# Side-chain changes in a nanobody directed at a Knr4/Smi1-like domain

The target was a Knr4/Smi1-like domain-containing protein.

Target sequence: MDLVNHLLHDVKPSLSTHDLQQLNTAWGATKEDVDLLQLAYPHCPTSLISLLEKVDGTYHRDYGNNKIAVYMLGSGDKDIEYPYYLLSIQQMLHSSKEEEDISYLLEEGDDEAVDSQINSEGLLPGTYIHFSDCMNNGGTSRLFIDFNPSHEGVSGQIIRFFHDPDEYKVIANSFDEYLQQLIDNVFAFLKEEEE

Starting nanobody, numbered sequentially along the chain: QVQLVETGGGLVQPGGSLRLSCTASGFKFKFYPMNWVRQAPGKGLEWLSLIAALDGPTSYADSVKGRFTISRDNAKNTLYLQMNSLQPDDTAVYFCARFSFPILFLDLEGLDHWGQGTQVTVSS

The two are predicted to dock like this:
């Protein structure tokens, strides 16, 4: 079973009945949108493309008459209690036009706020894909694929911007490693204990 | 500031070859898909070719496919167009142009910066 089919197979039992019904209304990205993403990001991971060809986003997405909002992703290292949405290709393209300015964290001399694997120039248009948002705890946290790392980093590394306090951290060295972490953690970020 | 400068145009006989260059400055060239467009005398703009960011794939208009080859040298911030088997109706001003982000359409409206152009004349 390939990685994306494994991810989708394993995430579905972790969803509520309502969220599973919403996810089941989703469809994959158009060929036109996939071509645009690959034109802009020729090193886009094949697993991200494969995922988007099955589900073109879960963040306020309109699939016919259905608007869905389904958490299906997460981060690997902040209590795993904060689930993330998958952005659509169109949302990725619109969001990744903006610079992620990290200079304010570097100027404060806070070496732990910005991972040394991240280029000190920040995340510039064309150098990253913003593929996921977390909409909890009074702010927005984001996930990126970074194609322009520092000398200590790896092209394709996964960066998390976490809000309050602000930090940029490399959470995986590839998208496949990131997806494998979600599978290995048994989607614990979706399986909140009954409270 | 973004600048694109085309060179390499000139007069060539039918069946001949010519190589155009476009030197880029003021932006991270390697992360931008790049294009060649031409305008024949008294005609509108005609998109010819694109090359994706980095070392990505290429695409060509049917009118030049098989005769023209787009390439890029990211270390030199330079875009190239190799033109072979030139015919009189290839006579035009040739422009290089870049897409702005976001890249939402593969048409001329998405091209935000253009060079001044270089004249190619195919005549016996």
């Amino acid at each position: 079973m390939d990685l994306v089919n494994h991810l989708l197979h394993d995430v579905k039992p972790s969803l509520s009945t309502h969220d599973l019904q919403q996810l089941n209304t989703a469809w994959g990205a158009t060929k036109e949108d996939v071509d645009l993403l690959q034109l802009a990001y020729p090193h886009c991971p094949t697993s991200l493309i494969s995922l988007l060809e099955k589900v073109d986003g879960t963040y306020h997405r309109d699939y016919g008459n259905n608007k869905i909002a389904v958490y299906m992703l997460g981060s690997g290292d902040k209590d795993i209690e904060y689930p993330y949405y998958l952005l659509s290709i169109q949302q990725m393209l619109h969001s990744s036009k903006e610079e992620e300015d990290i200079s304010y964290l570097l100027e404060e001399g806070d070496d732990e706020a910005v991972d040394s694997q991240i280029n000190s120039e920040g995340l510039l248009p064309g150098t990253y894909i913003h593929f996921s948002d977390c909409m909890n705890n009074g702010g927005t946290s984001r996930l990126f694929i970074d194609f322009n790392p520092s000398h200590e980093g790896v092209s394709g590394q996964i960066i998390r911007f976490f809000h309050d306090p602000d930090e940029y951290k490399v959470i995986a060295n590839s998208f496949d490693e990131y997806l494998q972490q979600l599978i290995d953690n048994v989607f614990a970020f979706l399986k909140e204990e009954e409270e | 500031q973004v600048q694109l400068v085309e060179t390499g145009g000139g007069l060539v006989q039918p069946g001949g070859s010519l190589r155009l260059s476009c030197t880029a400055s003021g932006f991270k060239f390697k992360f931008y898909p790049m294009n060649w467009v031409r305008q024949a005398p008294g005609k509108g703009l005609e998109w010819l070719s694109l090359i994706a960011a980095l070392d990505g794939p290429t695409s060509y208009a049917d009118s030049v496919k098989g005769r023209f080859t787009i390439s890029r040298d990211n270390a030199k911030n330079t875009l190239y167009l190799q033109m072979n088997s030139l015919q009189p109706d290839d006579t035009a001003v040739y422009f290089c142009a870049r897409f702005s982000f976001p890249i939402l359409f593969l048409d001329l409206e998405g091209l935000d910066h253009w060079g001044q152009g270089t004249q190619v004349t195919v005549s016996s």

All complexes were modelled, and the binding outcomes drawn from them were predictions rather than measurements.

(1) The first variant combined A52L and D55N in CDR2, and its predicted affinity was lower than that of the starting design, which remained the parent. Binder A52 had rested against target L39, and binder D55 had hydrogen-bonded to target H43. The variant could not be placed reliably, and the effects of added bulk and lost charge could not be separated.

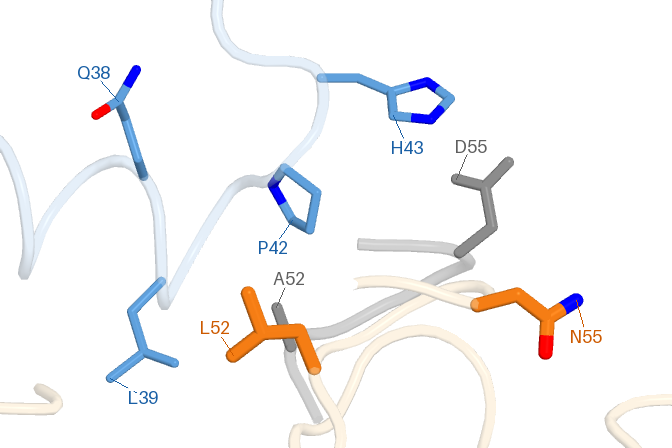
A52L and D55N, with old side chains in gray, new ones in orange, and target Q38, L39, P42 and H43 in blue. Throughout, dashed lines are the polar contacts of just the one model drawn; the text goes by what most predictions agree on, which may be fewer bonds.

(2) F31Y, in CDR1, was expected to reduce affinity. The parent's phenylalanine lay against target loop residues G126, T127 and N148. An added hydroxyl may have lacked room or a partner there, although the variant's binding geometry was too uncertain to tell.

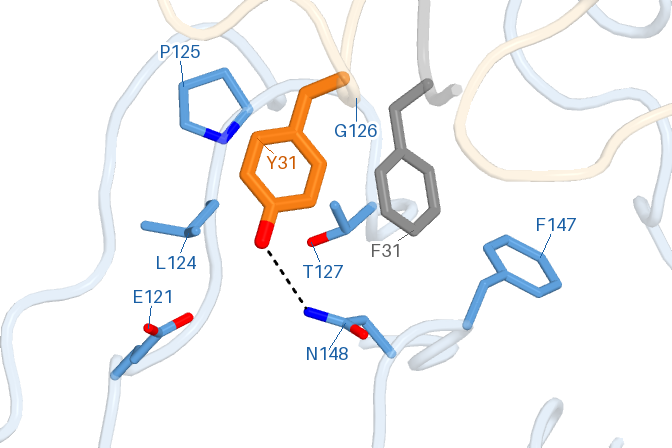
F31Y near target G126, T127, F147 and N148.

(3) Together, the CDR3 changes F101S and L104E lowered predicted affinity. Binder F101 had contacted target K97, P125 and G126, while binder L104 met target L93 and H94. No dependable complex emerged. A charge beside target L93 could have been costly, but neither change was tested alone.

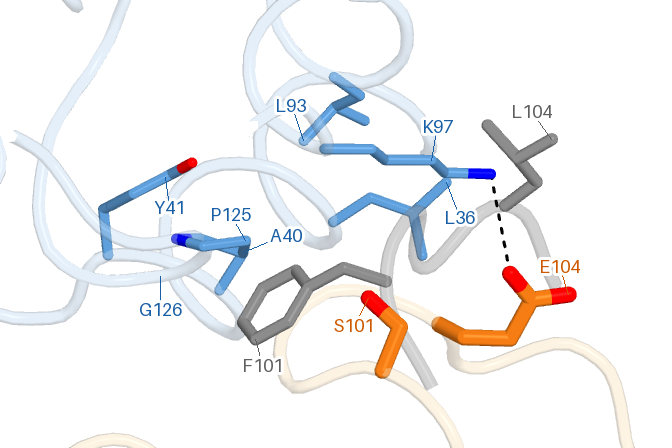
F101S and L104E with target L93, K97, P125 and G126.

(4) With A52K, predicted affinity was lower. A long, charged side chain replaced the methyl group that touched target L39. Its contacts could not be assigned, but the result, like that of the first variant, suggested limited room beside this leucine.

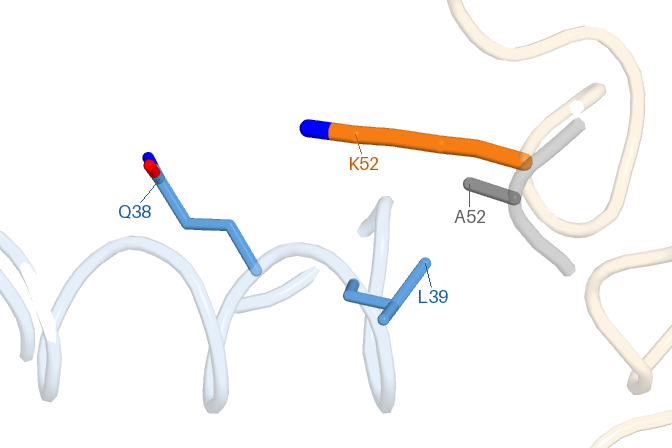
A52K beside target Q38 and L39.

(5) L104V left predicted affinity about the same, and the parent was retained. Valine kept the contact with target H94 but no longer reached L93, implying that this helix tolerated a shorter aliphatic partner.

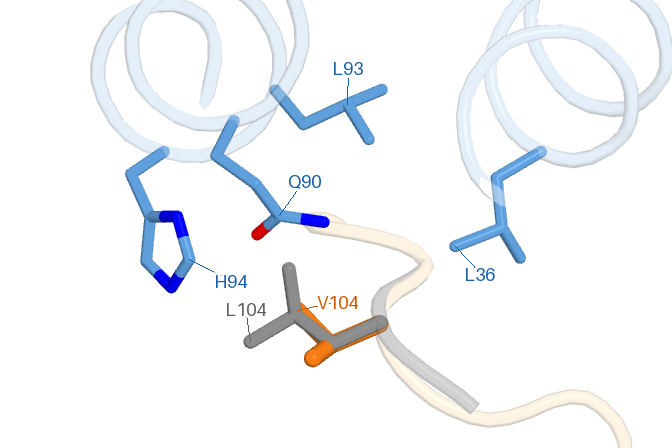
L104V with target L36, Q90, L93 and H94.

(6) The F31I variant had lower predicted affinity and no reliable placement. Isoleucine preserved hydrophobicity but removed the flat ring that had covered target G126, T127 and N148. Taken with F31Y, this suggested a preference for an unsubstituted aromatic ring.

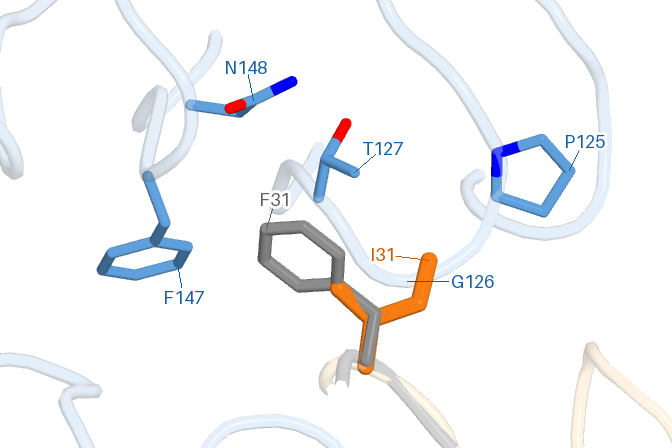
F31I superimposed on the parent's pose, with target G126, T127 and N148.

(7) Pairing F101A with I103P was expected to enhance affinity, and this variant became the parent. Binder A101 exchanged the ring's packing for a backbone-to-backbone hydrogen bond with target G126. Binder P103 touched target L36, L39 and A40, where isoleucine had met only A40. Elsewhere, binder A53 gained a backbone hydrogen bond to target L39, and binder F99 and P102 reached target L39 and Y41, respectively, while the bond from binder D55 to target H43 disappeared. Less bulk and a stiffer CDR3 may have let the backbone settle closer, though neither change could be credited individually.

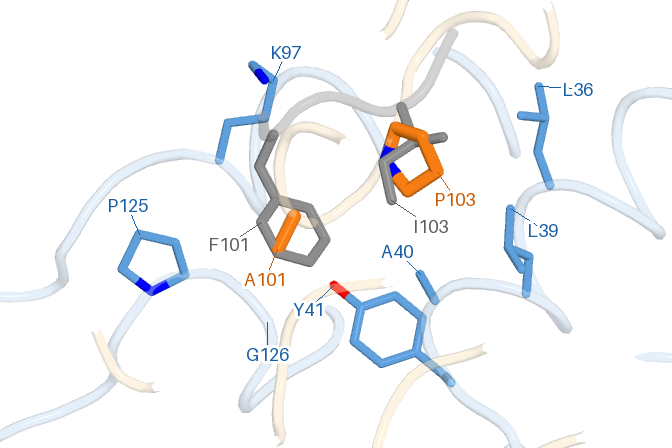
F101A and I103P with target L36, L39, A40, P125 and G126.

(8) A52G raised predicted affinity and was carried forward. Glycine only grazed target L39, and neighbouring binder A53 lost its contact with target P42, so packing did not explain the gain. Removing the methyl group may have eased the backbone's approach to target L39.

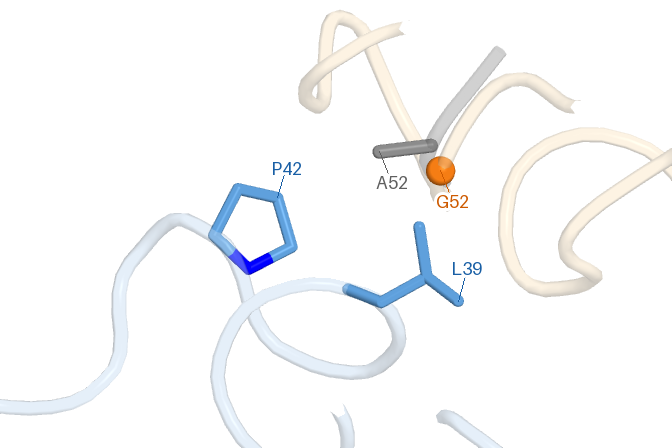
A52G beside target L39 and P42.

(9) Predicted affinity was much lower after A101L. Leucine leaned on target P125, but the backbone hydrogen bond to target G126 was lost, as were the contacts of binder K28 with target L124 and binder F31 with target N148. The larger side chain probably held the nanobody away from these loops.

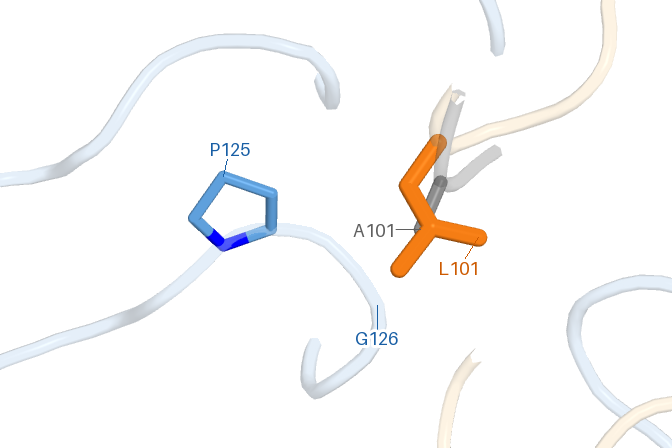
A101L beside target P125 and G126.

(10) G52V with A101F was expected to reduce affinity substantially. Both added packing: valine against target L39 and P42, and phenylalanine against target A40, Y41, P125 and G126. However, the backbone hydrogen bonds to target L39 and G126 both disappeared, and binder P102 parted from target Y41 and S96. Close backbone approach apparently mattered more than extra hydrophobic contact.

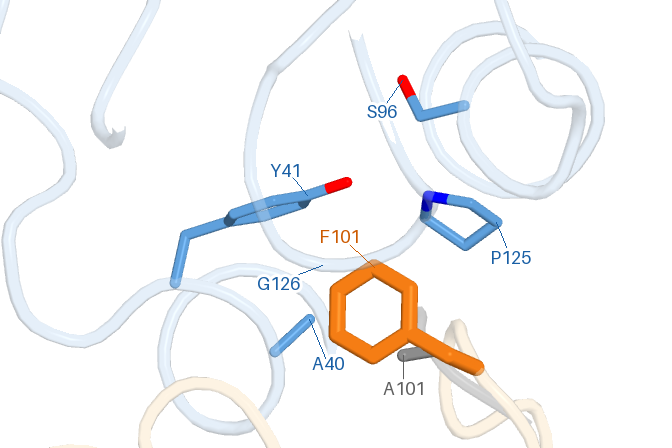
A101F with target A40, Y41, S96, P125 and G126.

(11) The variant carrying F99L and L104Y had far lower predicted affinity. In the parent, binder F99 only brushed target L39, whereas binder L104 lay along target L93, H94 and K97. Tyrosine may have been too bulky for that helix face, but with two changes and no trustworthy geometry, the cause remained open.

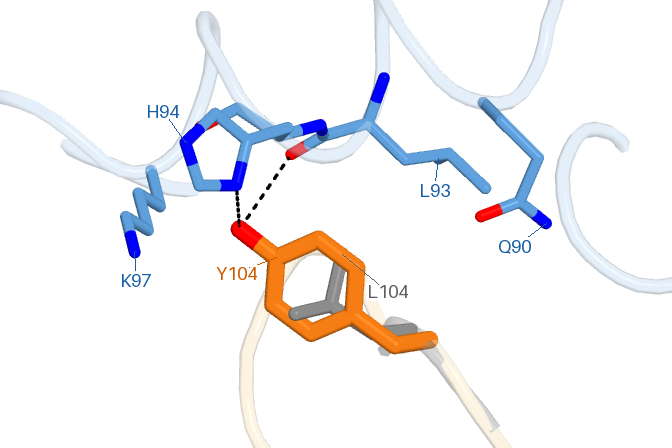
L104Y with target Q90, L93, H94 and K97.

(12) P103Y sharply lowered predicted affinity. The parent's proline sat against target L36, while the variant had no well-defined binding mode. Tyrosine removed proline's backbone constraint and introduced a large ring, either of which could have disturbed the fit of CDR3.

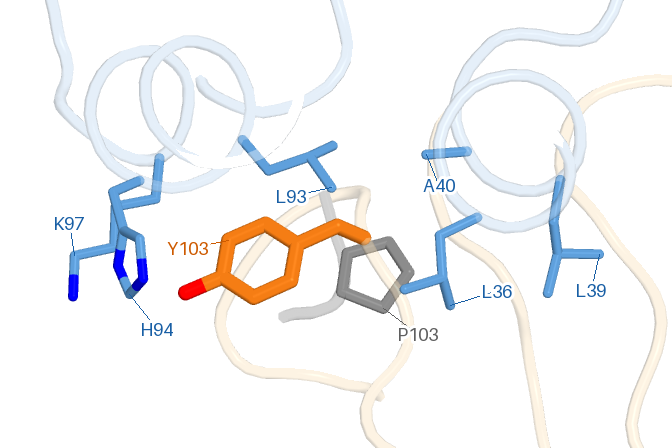
P103Y with target L36, L39, A40 and L93.

(13) A large fall in predicted affinity followed I51E and P103I. Binder I51 had made only marginal contact with target L39, and binder P103 had met target L36; the new contacts were indeterminate. Restoring isoleucine may have loosened CDR3, or glutamate may have destabilized a position that usually faces the nanobody core.

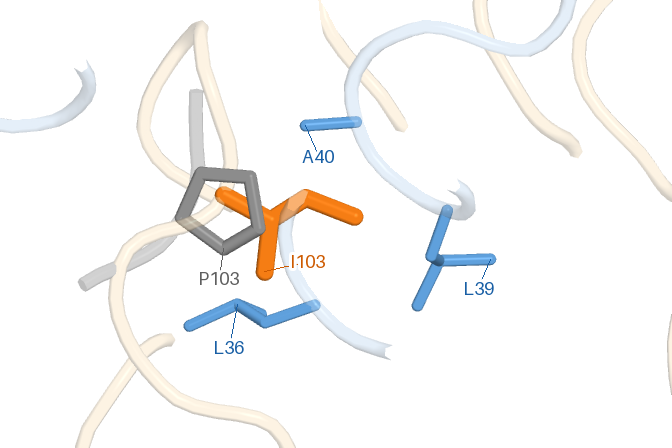
P103I beside target L36, L39 and A40.

(14) Combining P33W and P102I was expected to reduce affinity greatly. Binder P33 had touched target L39, and binder P102 had nestled among target Y41, L93, S96 and K97. The variant could not be positioned with confidence. Both changes replaced a compact, rigid residue with a larger one, so crowding or altered loop shape was plausible at either site.

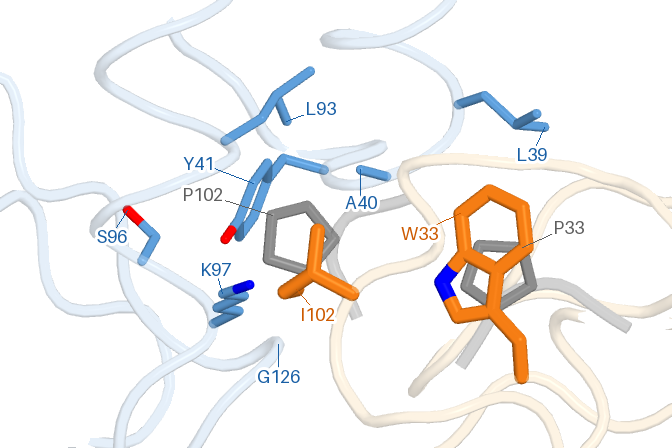
P102I and P33W with target L39, Y41, L93, S96 and K97.

(15) K30E and F105G together gave higher predicted affinity, and both entered the parent. Binder position 30 had no persistent target contact before or after, and position 105 merely skimmed target L36 in both cases. Contacts therefore did not account for the gain; altered overall charge or greater CDR3 freedom remained possibilities.

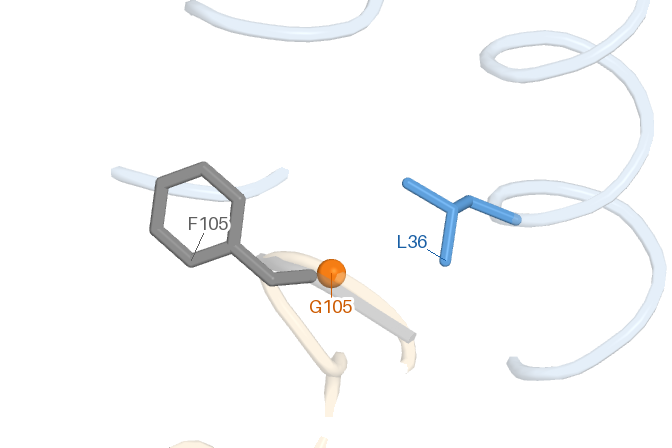
F105G beside target L36.

(16) Predicted affinity fell with F99D and G105L, and the parent was kept. Neither residue at binder position 99 engaged the target consistently, and leucine at 105, like glycine, hardly reached target L36. The contacts offered no explanation, although either change might have reshaped CDR3.

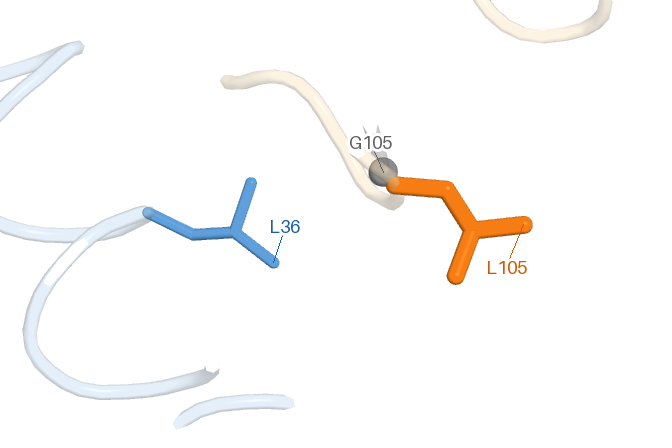
G105L beside target L36.

The best design was variant 15, which carried K30E, A52G, F101A, I103P and F105G. Its predicted affinity was far higher than that of the starting nanobody, and its interface was modelled with moderate confidence.

Final sequence: QVQLVETGGGLVQPGGSLRLSCTASGFKFEFYPMNWVRQAPGKGLEWLSLIGALDGPTSYADSVKGRFTISRDNAKNTLYLQMNSLQPDDTAVYFCARFSAPPLGLDLEGLDHWGQGTQVTVSS

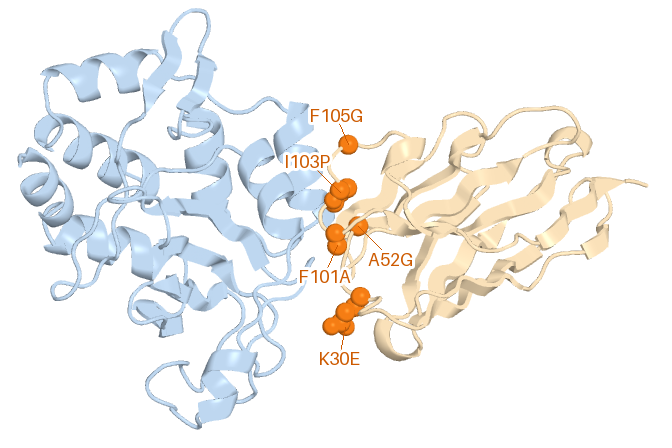
The final complex, with the target in pale blue, the binder in pale orange, and side chains differing from the start as orange spheres.

Overall, the predictions favored compact residues that appeared to let the binder's backbone reach the target. Glycine at 52 and alanine at 101 accompanied two backbone hydrogen bonds, from binder A53 to target L39 and from binder A101 to target G126. Binder prolines 33, 102 and 103 supplied rigid, nonpolar surfaces against target L39, Y41 and A40, respectively. Phenylalanine was preferred at binder position 31, and a modest aliphatic residue, leucine or valine, suited position 104 beside target H94. The salt bridge from binder K28 to target E121 and the packing of binder L50, L54, P57 and L106 completed the interface, although these residues were never varied.

The predictions disfavored bulk at binder positions 52 and 101, tyrosine at 103, and tyrosine or isoleucine at 31. Paired changes also argued, less directly, against glutamate or tyrosine at 104, acidic residues at 51 or 99, and larger replacements for prolines 33 and 102. Where extra side-chain packing displaced a backbone hydrogen bond, predicted affinity was much lower.